# Fitting a nanobody to the helices of a carrier domain

A helical surface that mixes hydrocarbon with charged and polar groups poses a chemical problem: a binder must cover the greasy parts without stranding polar atoms away from water. Here the surface belongs to a carrier domain-containing protein, and the binder is a nanobody.

Target sequence: MTSKSARFEEILTIIQNIIADMTGNEIEDVDPQYNLEDDLGITEIDFKRILKTINSYFNIELNHKEISEEIETVTELTILVQDESELG

Starting nanobody: QVQLQESGGGLVQAGGSLRLSCAASGTTISGSMNGWYRQAPGKEREFVATIFRNGNIVYADSVKGRFTISRDNAKNTVYLQMNSLKPEDTAVYYCAVFEVSENARFYWGQGTQVTVSS

All structures and binding outcomes here come from prediction, not measurement. Residues are numbered sequentially along each chain, without an antibody numbering scheme. Every swap is made in the binder, on the running best.

In the starting model, the binder's CDR2 loop lies against target N17 and D21, its CDR3 loop reaches M22, K52, T53 and S56, and its framework meets I14 and Y57.

## CDR2 and the neighboring loops

Round 1 pairs N54K in CDR2 with F98L in CDR3. N54 grazes target D21, while F98 rests on target M22 and T53. Once both swaps are made, the predicted interaction is roughly preserved, and the starting design stays. The lysine only brushes the target, the leucine keeps T53 alone, and binder R53 loses its salt bridge to D21. Opposing effects could be hidden in this tie.

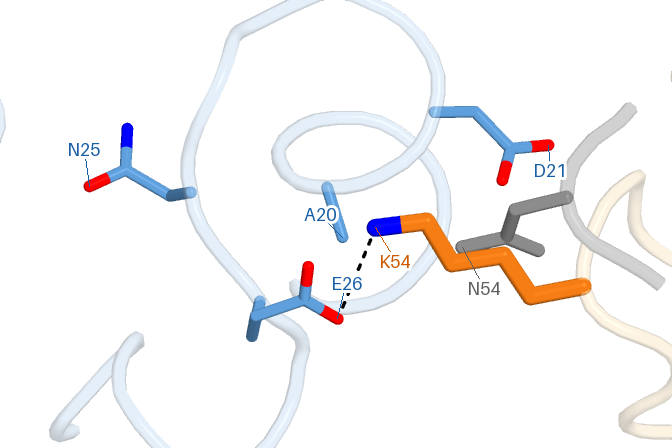
N54K near target A20, D21 and N25, with the old side chain gray, the new one orange and target residues blue. Each close-up shows one of several predicted models, with close polar atoms joined by dashes; only those that persist from model to model count as bonds in the text.

Round 2 combines R53S and F106H. Binder R53 holds target D21 through hydrogen bonds and a salt bridge, and F106 in CDR3 leans on target S56. Against the target, the pair makes for a better predicted binder and becomes the running best. The serine still hydrogen-bonds to D21, while the histidine lies against target K52, T53 and S56 and hydrogen-bonds to S56. A polar ring plausibly suits this polar patch, though either swap could supply the gain.

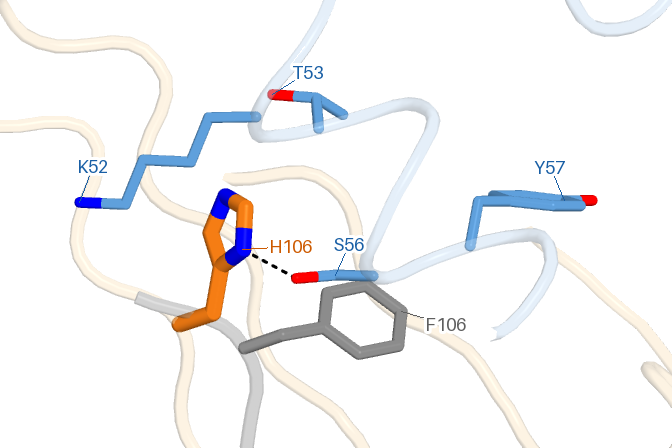
F106H beside target K52, T53, S56 and Y57.

Round 3 introduces M33A in CDR1 and E99Q in CDR3. M33 contacts target I18, D21 and T53, whereas E99 hardly reaches M22. Benchmarked against the running best, this variant ranks far lower for predicted binding. The alanine just grazes target Y57, and the glutamine finds no steady partner. Lost nonpolar bulk at position 33 is a likely cause, although the charge change may contribute.

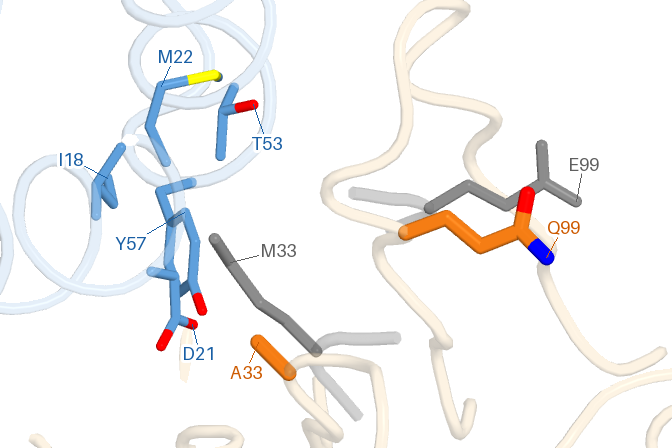
M33A and E99Q with target I18, D21, M22, T53 and Y57.

Round 4 tries N54R with F98Y. By now N54 hydrogen-bonds to target D21, and F98 sits against target S56 and Y57. Applied to this binder, the pair is predicted to be detrimental. The arginine trades the D21 bonds for contact with target G24, while the tyrosine keeps both partners. The lost bonds may matter, but so may the added hydroxyl.

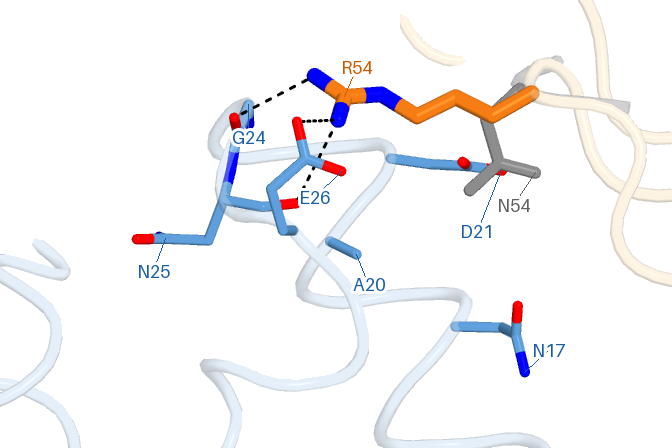
N54R near target A20, D21, G24 and N25.

## The contacts around target N17, D21 and S56

Round 5 makes N56V alone, replacing a CDR2 amide that hydrogen-bonds to target N17. Upon this swap, the complex is predicted to form far less readily. No reliable pose emerges. Valine's side chain cannot hydrogen-bond, which suggests that the amide pairing helps position the loop.

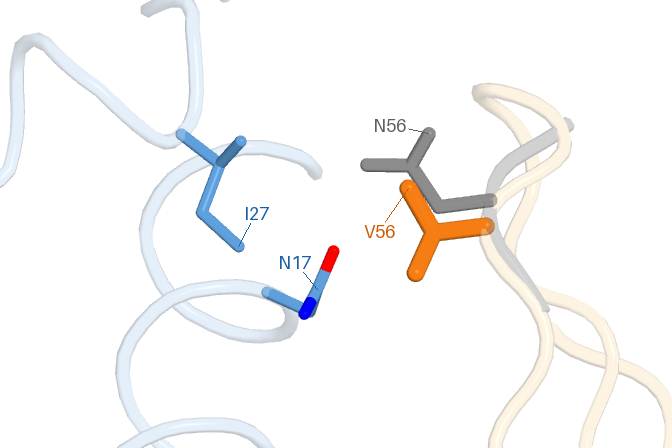
N56V with target N17 and I27.

Round 6 couples F52Y with N56R. Binder F52 lies across target N17, I18 and D21, and N56 bonds to N17. Once these swaps are made, the predicted interaction is severely undermined. The model cannot place the binder with confidence. Both side chains grow, so crowding is plausible, but their effects cannot be separated.

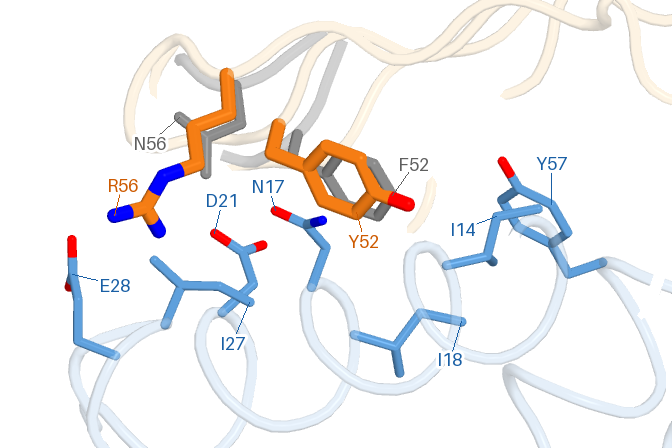
F52Y and N56R with target I14, N17, I18 and D21.

Round 7 brings S53T and H106P. Binder S53 hydrogen-bonds to target D21, and H106 covers target K52, T53 and S56. Against the target, this makes for a worse predicted binder. The threonine retains the D21 bonds, but proline merely touches S56, and framework contacts with target I14 and Y57 loosen. Proline, which cannot donate a hydrogen bond, is the likelier culprit.

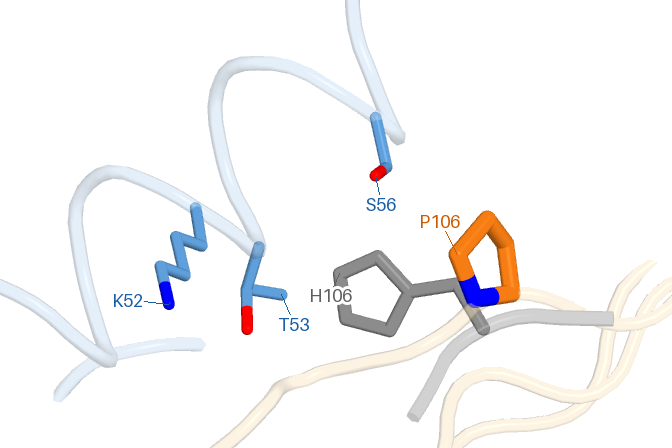
H106P beside target K52, T53 and S56.

Round 8 tests N54K by itself, at a residue whose backbone and side chain both bond to target D21. Benchmarked against the running best, the variant ranks higher for predicted binding and is carried forward. The lysine keeps the backbone bond, lies along target A20 and D21, and hydrogen-bonds to the backbones of A20 and T23. Its amine probably suits the carbonyls exposed where the helix ends. Arginine does not make these bonds in round 4, nor does lysine amid the different neighbors of round 1, so charge alone seems insufficient.

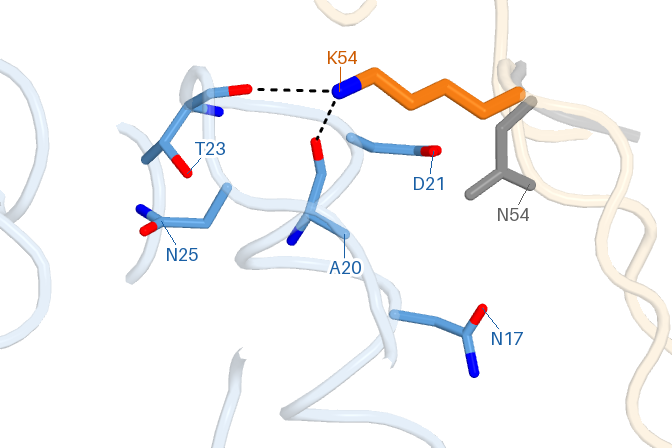
N54K with target A20, D21, T23 and N25.

## The CDR3 flank and the CDR2 ring

Round 9 makes H106Q, replacing the ring that spans target K52, T53 and S56 and bonds to S56. Applied to this binder, the swap is predicted to be strongly detrimental. Glutamine manages only a bond to the S56 backbone, and framework F47 slips off target E10 and Y57. A flexible amide apparently cannot supply the ring's packing.

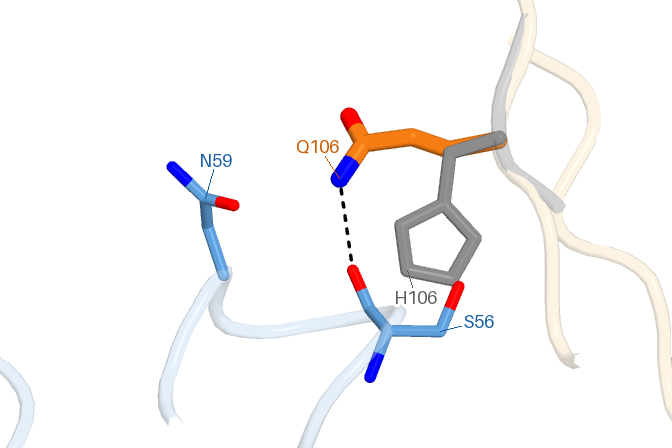
H106Q near target S56 and N59, with the old binder laid onto the new pose.

Round 10 joins F98A to S101N. F98 presses on target S56 and Y57, while S101 scarcely meets target R49. Upon these swaps, the complex is expected to form much less readily. No dependable pose is found. Removing a large ring probably leaves a gap, though S101N is not tested separately.

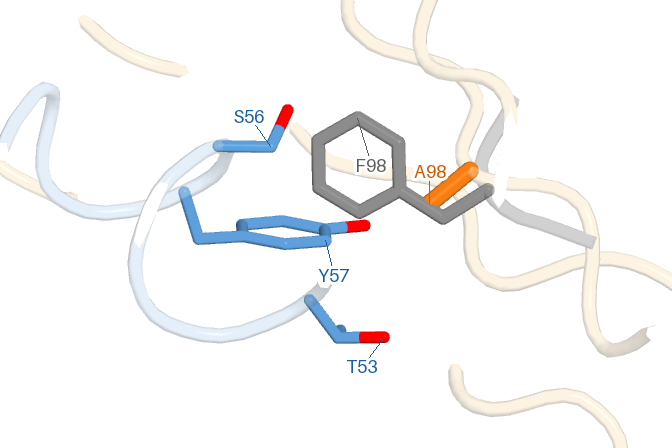
F98A with target T53, S56 and Y57.

Round 11 combines F52N and K54V. Binder F52 now covers target I14, N17 and D21, and K54 bonds to the end of the helix. Once both are swapped, the predicted interaction is badly undermined. The binder's placement becomes uncertain, perhaps because it loses a nonpolar face and a hydrogen-bonding amine together.

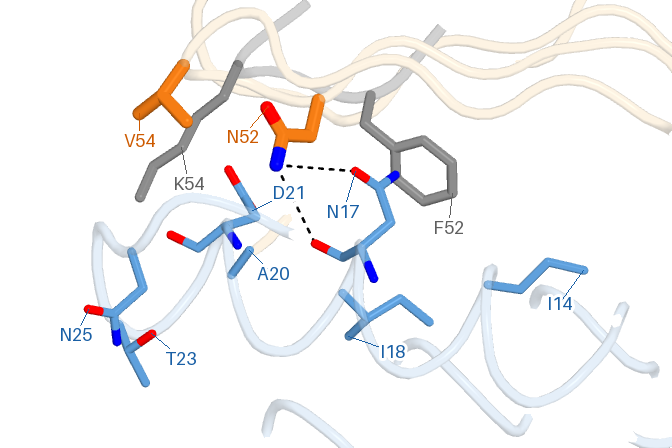
F52N and K54V with target I14, N17, A20, D21 and T23.

Round 12 tries H106K, again replacing the ring against target K52, T53 and S56. This makes for a worse predicted binder. Like glutamine, lysine bonds only to the S56 backbone. CDR3 gains backbone bonds elsewhere, but framework Y37 and F47 lose contacts with target Y57 and I14. Flexible chains seem to seat this flank less well than histidine does.

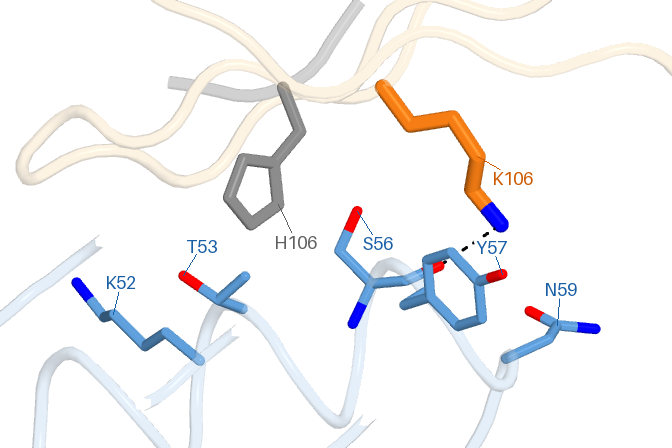
H106K near target K52, T53, S56 and Y57.

## CDR1 and the loops beside it

Round 13 introduces M33I and S53I. M33 touches target I18, D21 and T53, and binder S53 bonds to D21 through both backbone and side chain. Benchmarked against the running best, the variant ranks higher for predicted binding and takes its place. I33 settles against target Y57, while I53 rests on D21 and keeps the backbone bond. Binder Y37 now bonds to the Y57 side chain, and CDR3 gains backbone bonds to target K52 and S56. The branched side chains may seat the loops better, but neither earns separate credit.

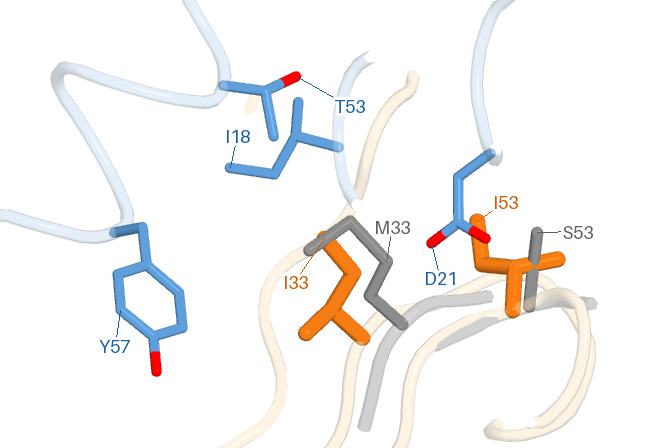
M33I and S53I with target I18, D21, T53 and Y57.

Round 14 makes N56I, removing the binder's side-chain hydrogen bond to target N17. Applied to this design, the swap is predicted to be detrimental. Isoleucine touches N17, but the pose shifts and I33 leaves target Y57. As with valine, hydrocarbon seems a poor substitute for the amide.

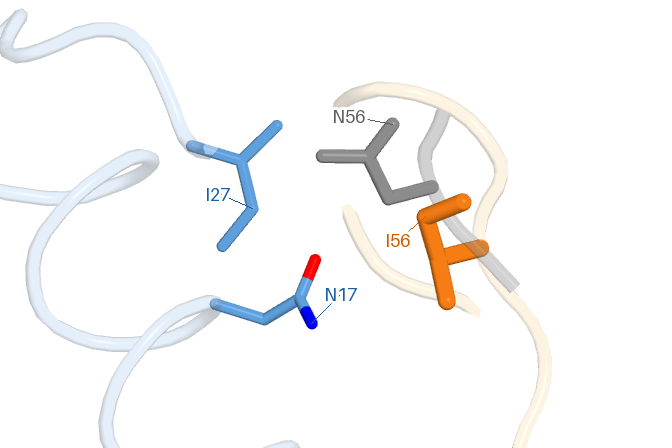
N56I with target N17 and I27.

Round 15 pairs F52L with F98I. Binder F52 covers target I14, N17 and D21, and F98 covers target S56 and Y57. Upon these swaps, the complex is predicted to form far less readily. No trustworthy pose results. Both replacements are nonpolar, so the rings' size or flat shape probably matters.

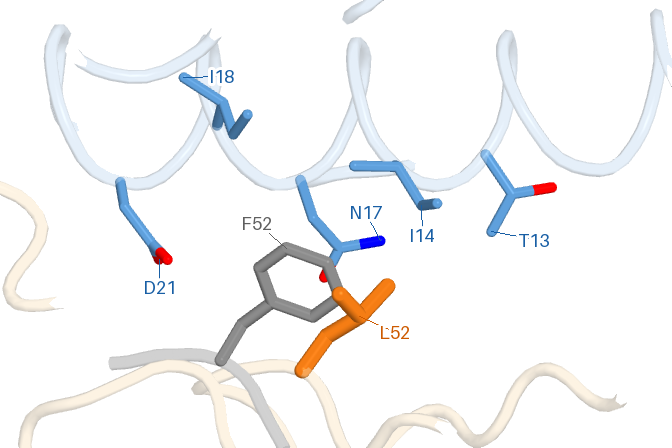
F52L with target T13, I14, N17, I18 and D21.

Round 16 tries F52M and I53L, at neighbors that both touch target D21, with F52 also reaching I14 and N17. Once they are made, the predicted interaction is greatly undermined. The leucine reproduces isoleucine's contacts, but methionine meets only target N17 and I18, and binder K54 loses its bond to T23. The missing ring is the more obvious suspect.

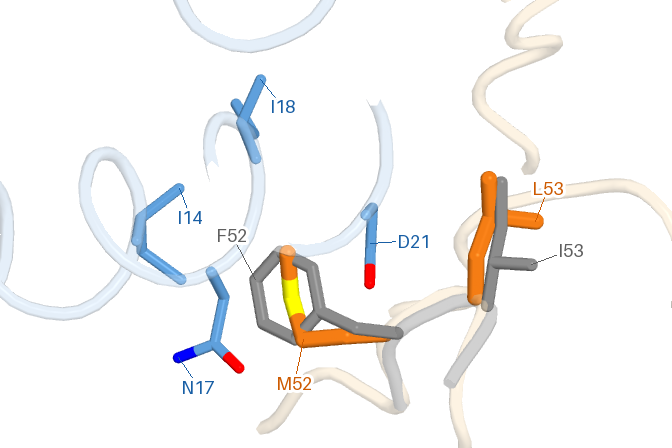
F52M and I53L with target I14, N17, I18 and D21.

Round 17 isolates F52L, replacing the ring over target I14, N17 and D21. This makes for a worse predicted binder. Leucine touches N17, I18 and D21, but the pose moves, and binder Y37 and T50 lose their bonds to target Y57. Phenylalanine appears to set the docking position. The steeper drop in round 15 suggests that F98I adds a cost of its own.

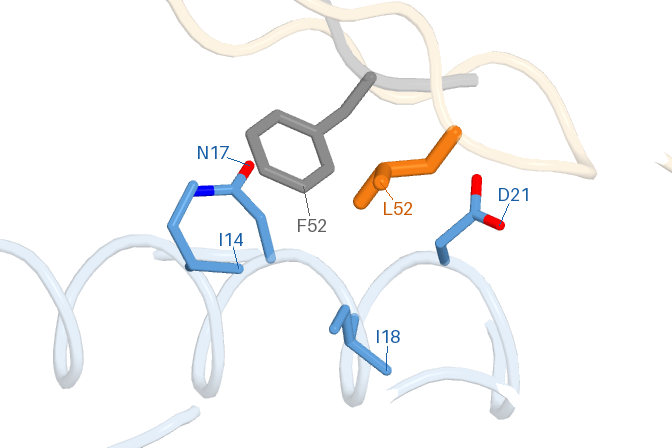
F52L beside target I14, N17, I18 and D21.

Round 18 combines V100Y and H106Q in CDR3. V100 rests on target M22, and H106 now bonds to the backbone and side chain of target S56. Benchmarked against the running best, the variant ranks lower for predicted binding. The tyrosine bonds to target D21 and touches M22 and T53, and the glutamine bonds to S56 and N59. However, binder K54 loses packing on A20 and D21 and its bond to T23. The added contacts may come at the expense of CDR2's fit.

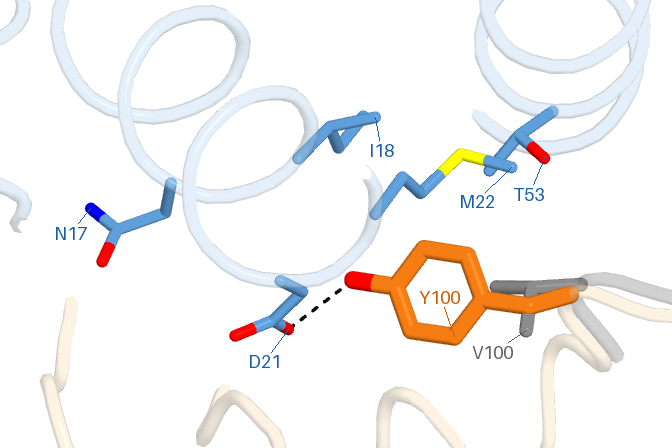
V100Y with target D21, M22 and T53.

## The whole interface

The best design is that of round 13, which differs from the start by M33I, R53I, N54K and F106H. Its predicted binding is far better than the starting nanobody's, and its interface is modelled with confidence.

Final sequence: QVQLQESGGGLVQAGGSLRLSCAASGTTISGSINGWYRQAPGKEREFVATIFIKGNIVYADSVKGRFTISRDNAKNTVYLQMNSLKPEDTAVYYCAVFEVSENARHYWGQGTQVTVSS

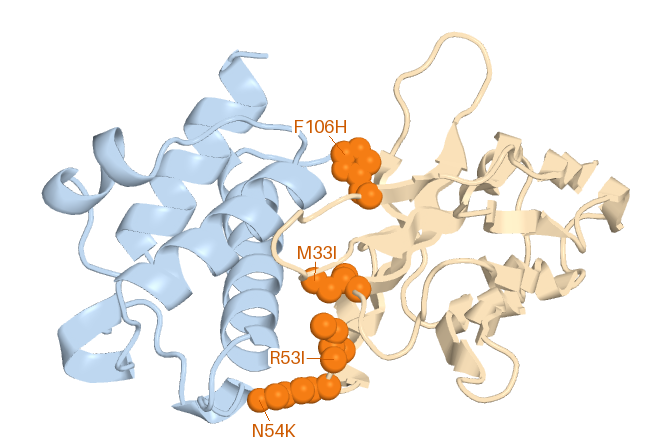
The final complex, with the target pale blue, the binder pale orange and the changed side chains as orange spheres.

Along the target helix bearing I14, N17 and D21, the predictions favor phenylalanine at binder position 52 and an asparagine at 56 to pair with N17. Lysine at 54 suits the backbone of A20 and T23. Position 53 keeps a backbone bond to D21 and can carry isoleucine, so a salt bridge appears unnecessary.

Around target S56 and Y57, they favor nonpolar bulk at binder position 33, phenylalanine at 98 and histidine at 106, with Y37 and T50 hydrogen-bonding to Y57. They argue against shrinking the side chains at 33, 52 or 98, putting hydrocarbon at 56, exchanging the histidine for a flexible chain, or adding contacts that unseat CDR2.